# Designing a minibinder against a Chloroflexota alpha/beta hydrolase

The target is an alpha/beta hydrolase from Chloroflexota, and the sequence used here may be just one domain of the protein. The site combines a beta strand, the neighbouring C-terminal helix and parts of other helices nearby. The binder is an 80-residue minibinder.

Target sequence: MATLVLVHGTTAGGWVWNHIRQRLRNAGHEVYTPTLTGLGERVHLLSREVGLNTHVMDIVNVLRYEDLRNVILVGHSYAGMVITGVADQAPDRIRKLIYFDAAVPETGESMLDLVPAEVRQDTERRVQLEGEGWLIPVMRGPNDVPAKNTPHPWKSWVDPLMLQNSATRQLPCTYIRFSADKQPGAYFQLAMEKSWRRAQMWGWKLYEVETVHQILPDPEPKAAVLLDLVASMV

Starting binder sequence: MTELQRLTREYAANPTPELDRAIVRIIADIDAAFERRANEIWASGARGGSPGIVKFSSDEWALLTAVTDARIEVVRGRRR

In silico complex, binder last:
């Protein structure tokens, strides 16, 4: 039996994990799927002040107030920023980090520094035109299922992550790349490629899974790889 | 159908301690084989050249699915 905390990415919520959470729980694991401040069912807490450290502290406080130890901490997409910050704050509670097609930052970097220039420019434009200068609007792509998505605080992508510990270099890290939608010219689907190359250069344990970036459309291979990973740790 | 799938169906219909032990042993052997395979792939990347990246074939996905279903049935049977 393992304890997992699954952290969602931009415009999502804990609700994206429902199928994966059920599979993991049915296999006997303890699973938490917190929703970050201002997102999903917590959209009523959205404000201009919600930023990256807000989201880092959301998860730190889940670990503290649920008394969690030996946590397998999983971050999807943007949440690579969040789980890296959590490891810096509470390394003693974390057994392993899993970057689930996610950002892999160094200290001083923001999400904007990690995405390609095309993604940065397009996102900045949409924030100004549709997000009132402070919100990332919900995406409308072929793999996006906009059931419960909500606008995302822009500040969380702009804020640099400041790290005081070498926690990510002390903890076991695994990177799982989702490859099915990564094609030449698909720059949104290639948003995590700098992070993927960094994980390779840093000698992390690497997986490639033929699935799409978004969690909801294709949950089964995502659940299966997580179950395989946690079985090897038992 | 594999031995694991057959035993899983039998266990779902009649969850005996003998079937539980047989299923758990097979799952443990498969888990160990996947772990050895992953370690070998990663180790080959560490020698230089191309990075060691674990990927799964169609047959391996089918096996991971069968293992997942078996774990779920064992948990269910122990709760009954």
């Amino acid at each position: 039996m393992a304890t997992l905390v699954l952290v969602h990415g931009t415009t999502a919520g804990g609700w994206v994990w429902n199928h994966i959470r059920q599979r993991l729980r049915n296999a006997g694991h303890e699973v938490y799927t917190p929703t970050l401040t201002g997102l999903g069912e917590r959209v009523h807490l959205l404000s201009r002040e919600v930023g990256l450290n807000t989201h880092v502290m959301d998860i730190v406080n889940v670990l503290r107030y649920e008394d969690l130890r030996n946590v397998i901490l999983v971050g999807h997409s943007y949440a690579g920023m969040v789980i890296t910050g959590v490891a810096d704050q509470a390394p003693d509670r974390i057994r392993k980090l899993i970057y689930f097609d996610a950002a892999v930052p160094e200290t001083g970097e923001s999400m904007l520094d990690l995405v390609p220039a095309e993604v940065r420019q397009d996102t900045e434009r949409r924030v100004q035109l549709e997000g009132e200068g402070w919100l990332i609007p919900v995406m409308r792509g072929p793999n996006d299922v906009p059931a419960k998505n909500t606008p995302h605080p822009w500040k969380s992508w702009v804020d640099p992550l400041m790290l005081q510990n070498s926690a990510t270099r002390q903890l076991p890290c695994t990177y799982i790349r989702f490859s099915a939608d990564k094609q030449p010219g698909a720059y949104f689907q290639l948003a995590m490629e700098k992070s993927w190359r960094r994980a390779q250069m840093w000698g992390w344990k690497l997986y490639e899974v033929e699935t799409v970036h978004q969690i909801l459309p294709d949950p089964e291979p995502k659940a299966a790889v997580l179950l395989d990973l946690v079985a090897s740790m038992v | 159908m594999t031995e694991l799938q057959r035993l899983t169906r039998e266990y779902a219909a009649n969850p005996t301690p003998e079937l539980d032990r047989a299923i758990v042993r097979i799952i443990a052997d498969i888990d160990a084989a996947f772990e050895r395979r992953a370690n070998e792939i990663w180790a080959s990347g560490a020698r230089g050249g191309s990075p060691g990246i674990v990927k799964f074939s169609s047959d391996e996905w089918a096996l991971l699915t069968a293992v997942t279903d078996a774990r779920i049935e064992v948990v269910r049977g122990r709760r009954r």

All structures and changes in binding described here are a computational model's predictions, not experimental observations.

In the starting complex, a binder loop runs alongside the target strand that spans K205 to V209. The binder's helix 2 approaches the target's C-terminal helix near D228 and S232, while helix 3 reaches across to the target's R23, N26 and A27. Each trial makes an edit to the template, meaning the best design so far, and is judged against it. Edits always refer to binder residues.

## The binder's helices

Trial 1 makes the edit R71L in helix 3, where the arginine rests against the target's A27. The variant is far less likely to bind, by the model, and no reliable binding arrangement emerges. Leucine could in principle cover a small nonpolar residue such as alanine, so the loss suggests that arginine's reach or positive charge matters here. The template keeps R71.

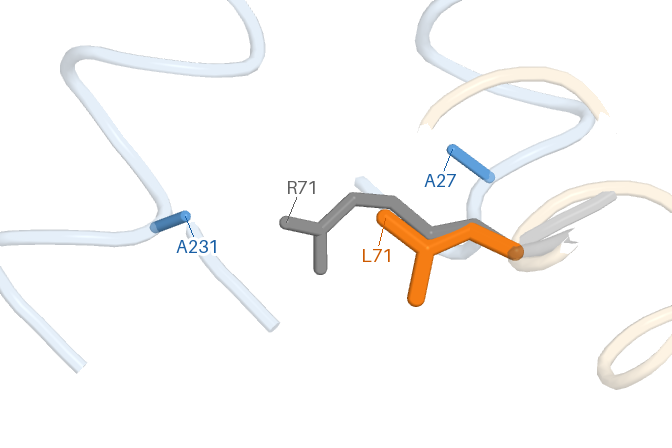
The R71L edit near the target's A27 and A231, with the old side chain in gray, the new one in orange and target residues in blue. Throughout, dashed lines are the polar contacts of just the one model drawn; the text counts only contacts that most of the models share.

Trial 2 introduces T68P, one turn earlier in the same helix, replacing a threonine that lies against the target's L227. This edit is predicted to be very harmful. The model cannot place the variant with confidence, so there are no new contacts to interpret. Proline lacks the backbone NH needed for helical hydrogen bonding, and it may distort helix 3 where it meets the target. T68 stays.

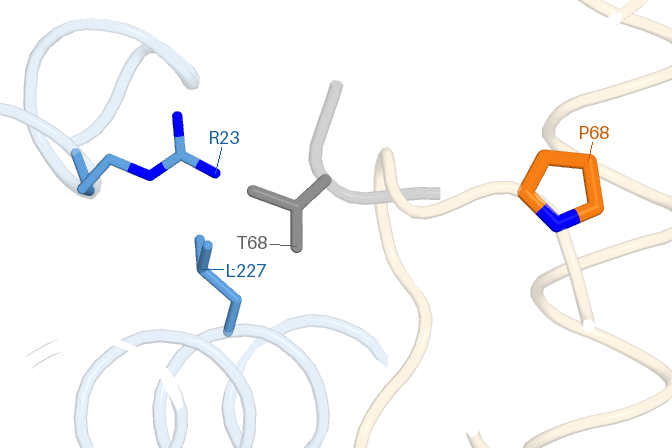
The T68P edit, with the target's R23 and L227.

In trial 3, F34N replaces a helix 2 phenylalanine that only grazes the target's D228. The edit is predicted to be harmless, though it brings no gain. The asparagine forms a hydrogen bond to D228, but both polar groups could already bond to water, so pairing them may yield little net benefit. The template retains F34.

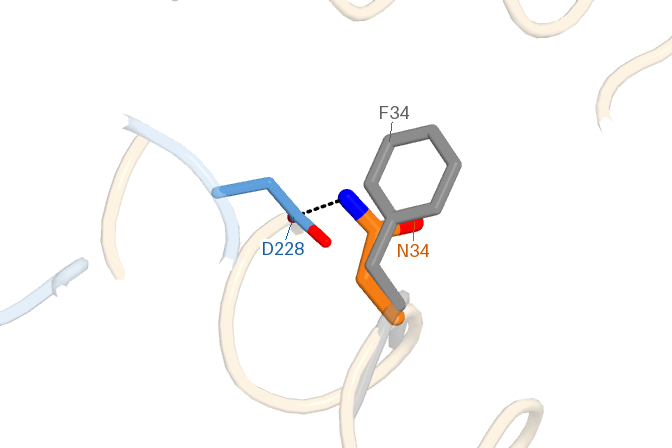
The F34N edit beside the target's D228.

## The loop beside the target's strand

Trial 4 tests I53M. This loop isoleucine nestles among the target's W196, L206, Y207 and E208. With methionine, the binder is much less likely to bind, by the model, and its position on the target becomes uncertain. Methionine is also hydrophobic, but it is unbranched and more flexible, so it may fill this space less snugly. The edit is dropped.

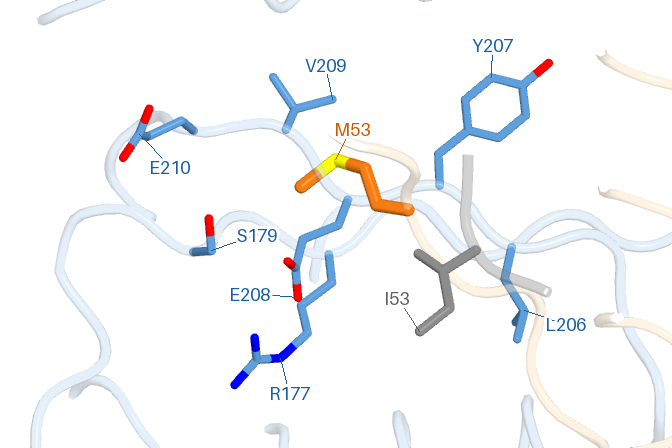
The I53M edit, with target residues including L206, Y207 and E208.

Trial 5 makes I53L, exchanging the isoleucine that touches W196 and the target strand for its isomer. This too is predicted to be strongly harmful, and it yields no dependable complex. Leucine has the same volume but branches one carbon farther from the backbone. Taken with the methionine result, this suggests a need for isoleucine's particular shape, whose branch at the beta carbon also favors an extended backbone. I53 remains.

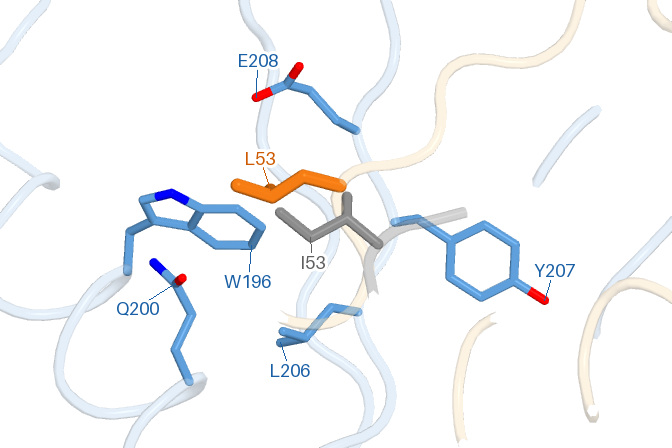
The I53L edit among the target's W196, Q200, L206, Y207 and E208.

Trial 6, F56Y, adds a hydroxyl to the loop phenylalanine that leans on the target's Y207. The variant is less likely to bind, by the model, and is set aside. The tyrosine keeps the Y207 contact and adds a hydrogen bond to D228, so the contacts alone do not explain the decline. One possibility is that partly burying the hydroxyl costs more than the bond returns.

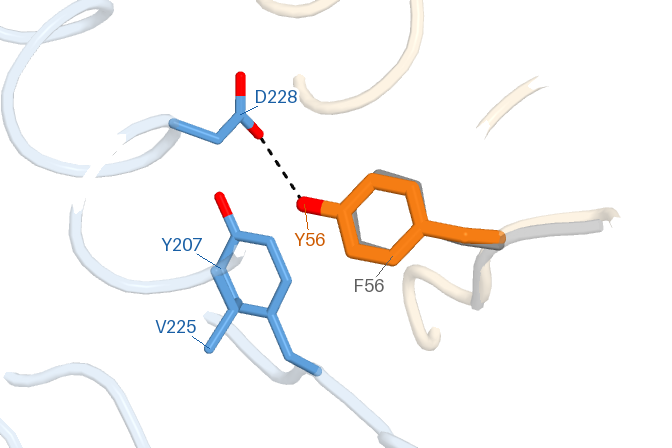
The F56Y edit, with the target's Y207, V225 and D228.

Trial 7 is V54N. The valine's backbone forms hydrogen bonds with the backbones of the target's L206 and E208, in the manner of a beta sheet, and the residue also touches Y207. The edit is predicted to be severely harmful. The binder adopts a different pose, with N54 against the target's M201. Although the lost bonds belong to the backbone, the side chain influences whether they form: valine favors strand geometry, whereas asparagine is a poor strand former. The template keeps V54.

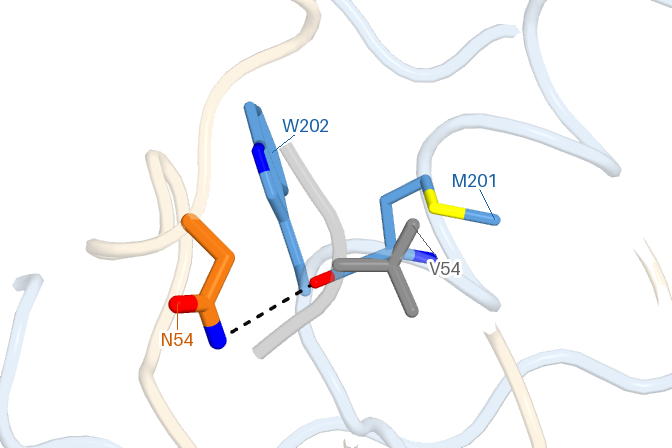
The V54N edit, with the target's M201 and W202.

## Facing the target's C-terminal helix

Trial 8 returns to helix 3 with T68W, putting tryptophan in place of the threonine next to the target's L227. By the model, the result is far less likely to bind, and no trustworthy pose is found. The large indole ring probably cannot fit where the two helices meet. Tryptophan and proline may thus disturb the same close approach in different ways, and T68 is retained.

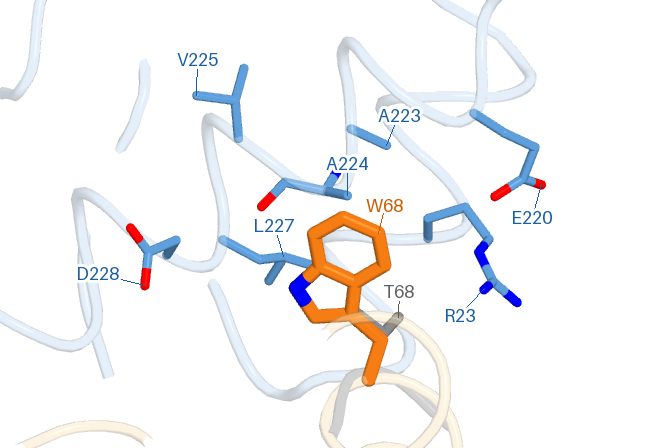
The T68W edit, with target residues including R23, A224, L227 and D228.

Trial 9 makes D31A in helix 2, where the aspartate sits close to the target's D228, another negative charge. The edit is predicted to be helpful. The alanine makes only a glancing contact with the target's A231, so the gain probably comes from relieving charge repulsion, perhaps aided by alanine's preference for helices. The D31A variant becomes the template.

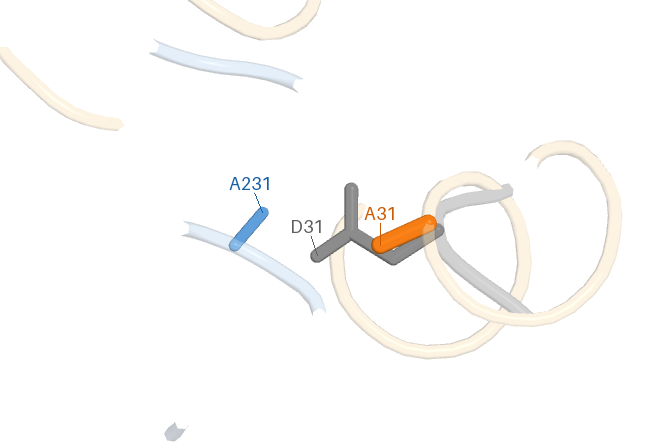
The D31A edit near the target's A231.

## The loop and the flanking helices

Trial 10 tests V54L, lengthening the valine that pairs with the target's L206 and E208 and touches Y207. The edit is predicted to be very harmful, leaving the model unsure where the binder sits. Leucine preserves the hydrophobic character but, like asparagine, lacks a beta branch, which again points to shape and strand preference. It is not carried forward.

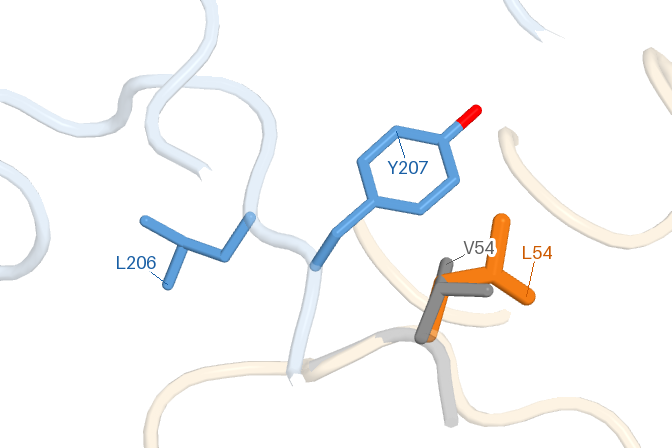
The V54L edit beside the target's L206 and Y207.

In trial 11, P51G replaces the loop proline that rests on the target's Q200. The variant is more likely to bind, by the model, and becomes the template, now carrying both D31A and P51G. The glycine has no lasting contact with the target, but the whole binder shifts. The binder's F34 now meets L229, and its E35 leaves S232 to lie against M233 and form a hydrogen bond to the backbone of V234. The binder's W61 also moves off the target's P221 and A224. A plausible reading is that glycine frees a loop that proline constrained, letting the helices settle into a better position.

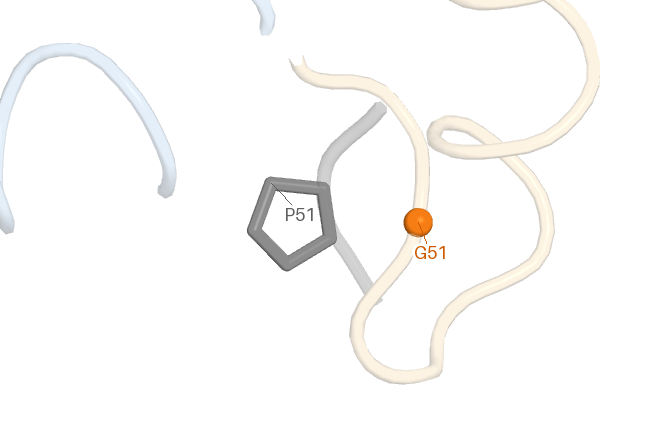
The P51G edit, with no target residue close enough to be drawn.

Trial 12 introduces T68H. In the shifted template, this threonine touches the target's D228 and forms a hydrogen bond with it. Histidine is predicted to be highly harmful. It lies against L227 instead, and the binder moves again, losing the contacts of its F34 with L229 and of its E35 with M233 and V234. New target contacts made by the binder's W61 and L64 evidently do not compensate. All the substitutions tried at position 68 are consistent with a tight space that needs a small residue and an undistorted helix. T68 stays.

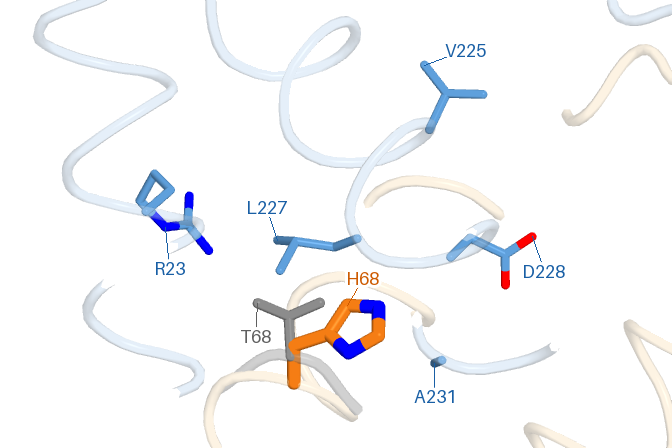
The T68H edit, with the target's R23, V225, L227, D228 and A231.

Trial 13, V54F, puts an aromatic ring on the loop residue that pairs with the target strand and touches Y207. This variant is much less likely to bind, by the model, and has no well-defined placement. Phenylalanine is generally comfortable in strands, so strand preference cannot be the whole explanation at this position. Its bulk may keep the backbones from coming close enough to pair. The edit is discarded.

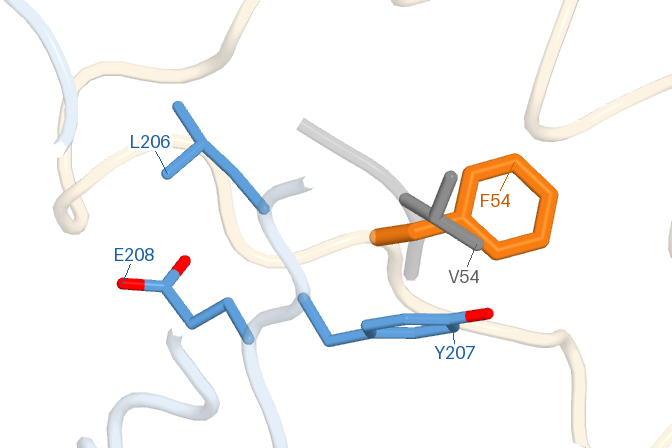
The V54F edit, with the target's L206, Y207 and E208.

Trial 14 makes A31D, restoring the original aspartate where alanine now brushes the target's L229 and S232. The reversal is predicted to be strongly harmful. D31 again lies near the target's D228, and the binder's F34 and E35 lose their hold on L229, M233 and V234, while its W61 and L64 return to earlier partners. Since G51 is still present, the shifted arrangement appears to depend on removing the acidic side chain as well as on freeing the loop. The template keeps A31.

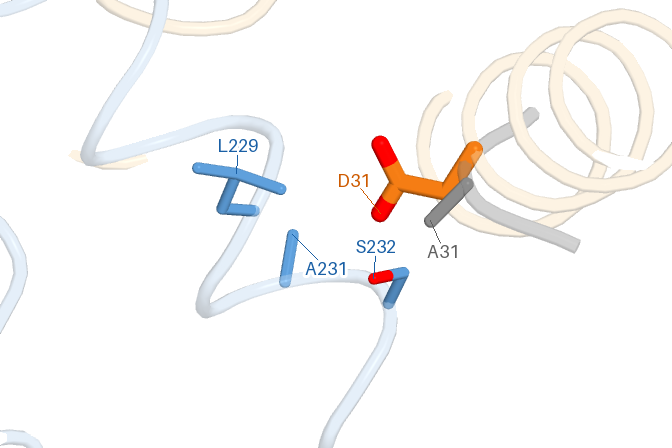
The A31D edit near the target's L229, A231 and S232.

Trial 15 is K55A, which trims a loop lysine that lies along the target's E208 and forms a salt bridge with it. By the model, binding becomes far less likely, and no credible complex is produced. Alanine can provide neither the charge nor the long contact surface, and this trial does not separate their contributions. Both may help hold the loop in register with the strand. K55 is kept.

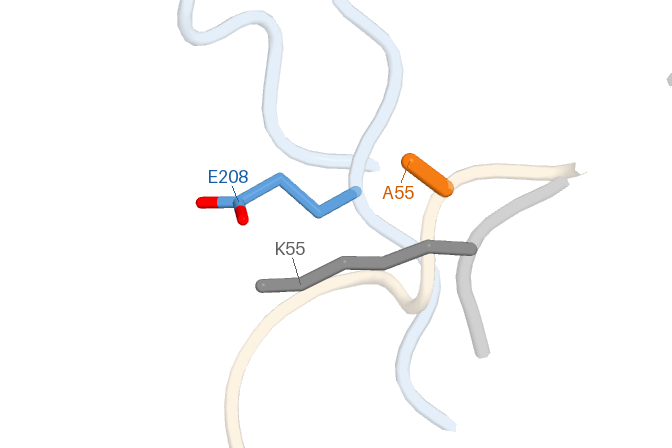
The K55A edit beside the target's E208.

Trial 16 tests V54R, placing a long, charged side chain where valine touches Y207 and bonds through its backbone to L206 and E208. The edit is predicted to be severely harmful, and the binder's position cannot be assigned reliably. Arginine probably brings too much length, as well as charge, into a largely nonpolar spot. Polar, aliphatic, aromatic and charged replacements have each fared poorly, suggesting that valine's compact, beta-branched shape is what fits. V54 remains.

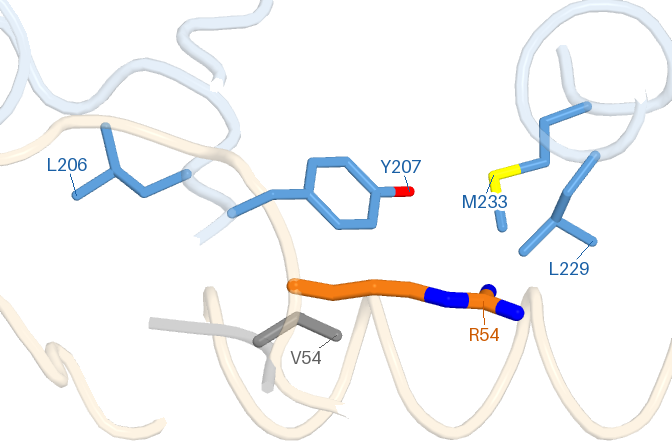
The V54R edit, with the target's L206, Y207, L229 and M233.

Trial 17 makes E35D in helix 2, shortening the glutamate that touches the target's M233 and forms a hydrogen bond to the backbone of V234. The variant is less likely to bind, by the model. The aspartate meets S232 instead. The binder's F34 loses L229, and its W61 trades K222 and V225 for P221 and A224, much as in the starting pose. Because the charge is unchanged, the likely cause is the shorter reach, possibly compounded by aspartate's weaker preference for helices. The template keeps E35.

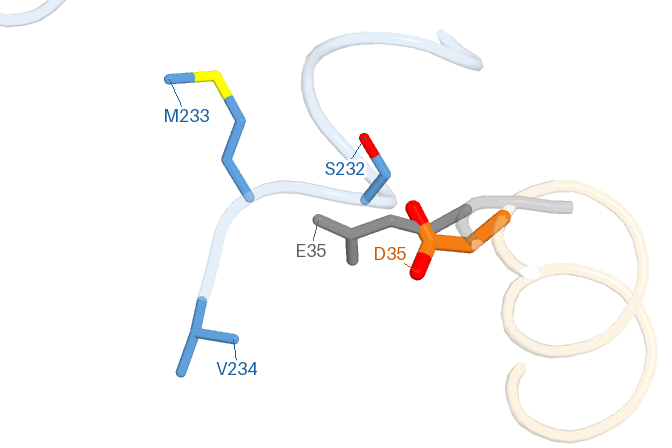
The E35D edit near the target's S232, M233 and V234.

## What this target wants from a binder

The best design carries D31A and P51G. By the model, it is far more likely to bind than the starting design, and its interface is predicted with confidence.

Final binder sequence: MTELQRLTREYAANPTPELDRAIVRIIADIAAAFERRANEIWASGARGGSGGIVKFSSDEWALLTAVTDARIEVVRGRRR

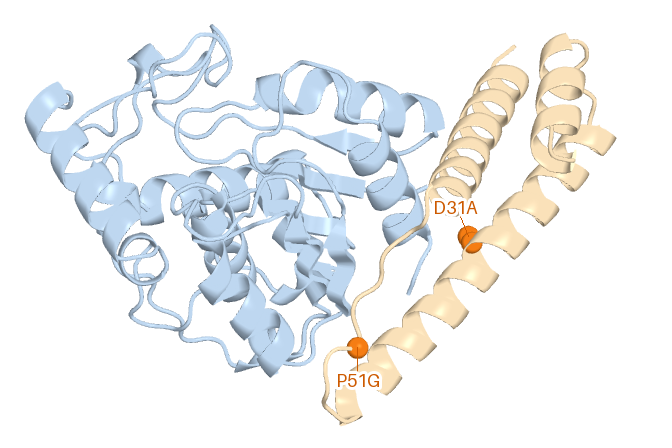
The final complex, with the target in pale blue, the binder in pale orange and the side chains that differ from the start as orange spheres.

The predictions favor a binder that pairs its backbone with the target strand at L206 and E208. In this scaffold, that calls for the beta-branched I53 and V54, with K55 supplying a positive partner for the target's E208 and F56 a nonpolar ring against Y207. A flexible glycine at position 51 is favored over proline, apparently for the pose it permits.

Along the target's C-terminal helix, the predictions favor a small, uncharged residue at binder position 31 and a glutamate at 35 that can reach the backbone of V234. They also favor the compact T68 and the long, positive R71, which in the final complex form a hydrogen bond and a salt bridge, respectively, with the target's D228. Other binder residues contribute modelled contacts but were not varied: W42 at the strand, W61 and L64 against the C-terminal helix, D69 in a salt bridge with R23, and I72 and V75 over the stretch from N26 to G28.

The predictions argue against placing negative charge near the target's D228, putting proline or a bulky ring at binder position 68, and making even conservative swaps at 53 and 54. An added hydrogen bond is not enough in itself: those to D228 from positions 34 and 56 bring no predicted gain, whereas removing a like charge and loosening the loop both do.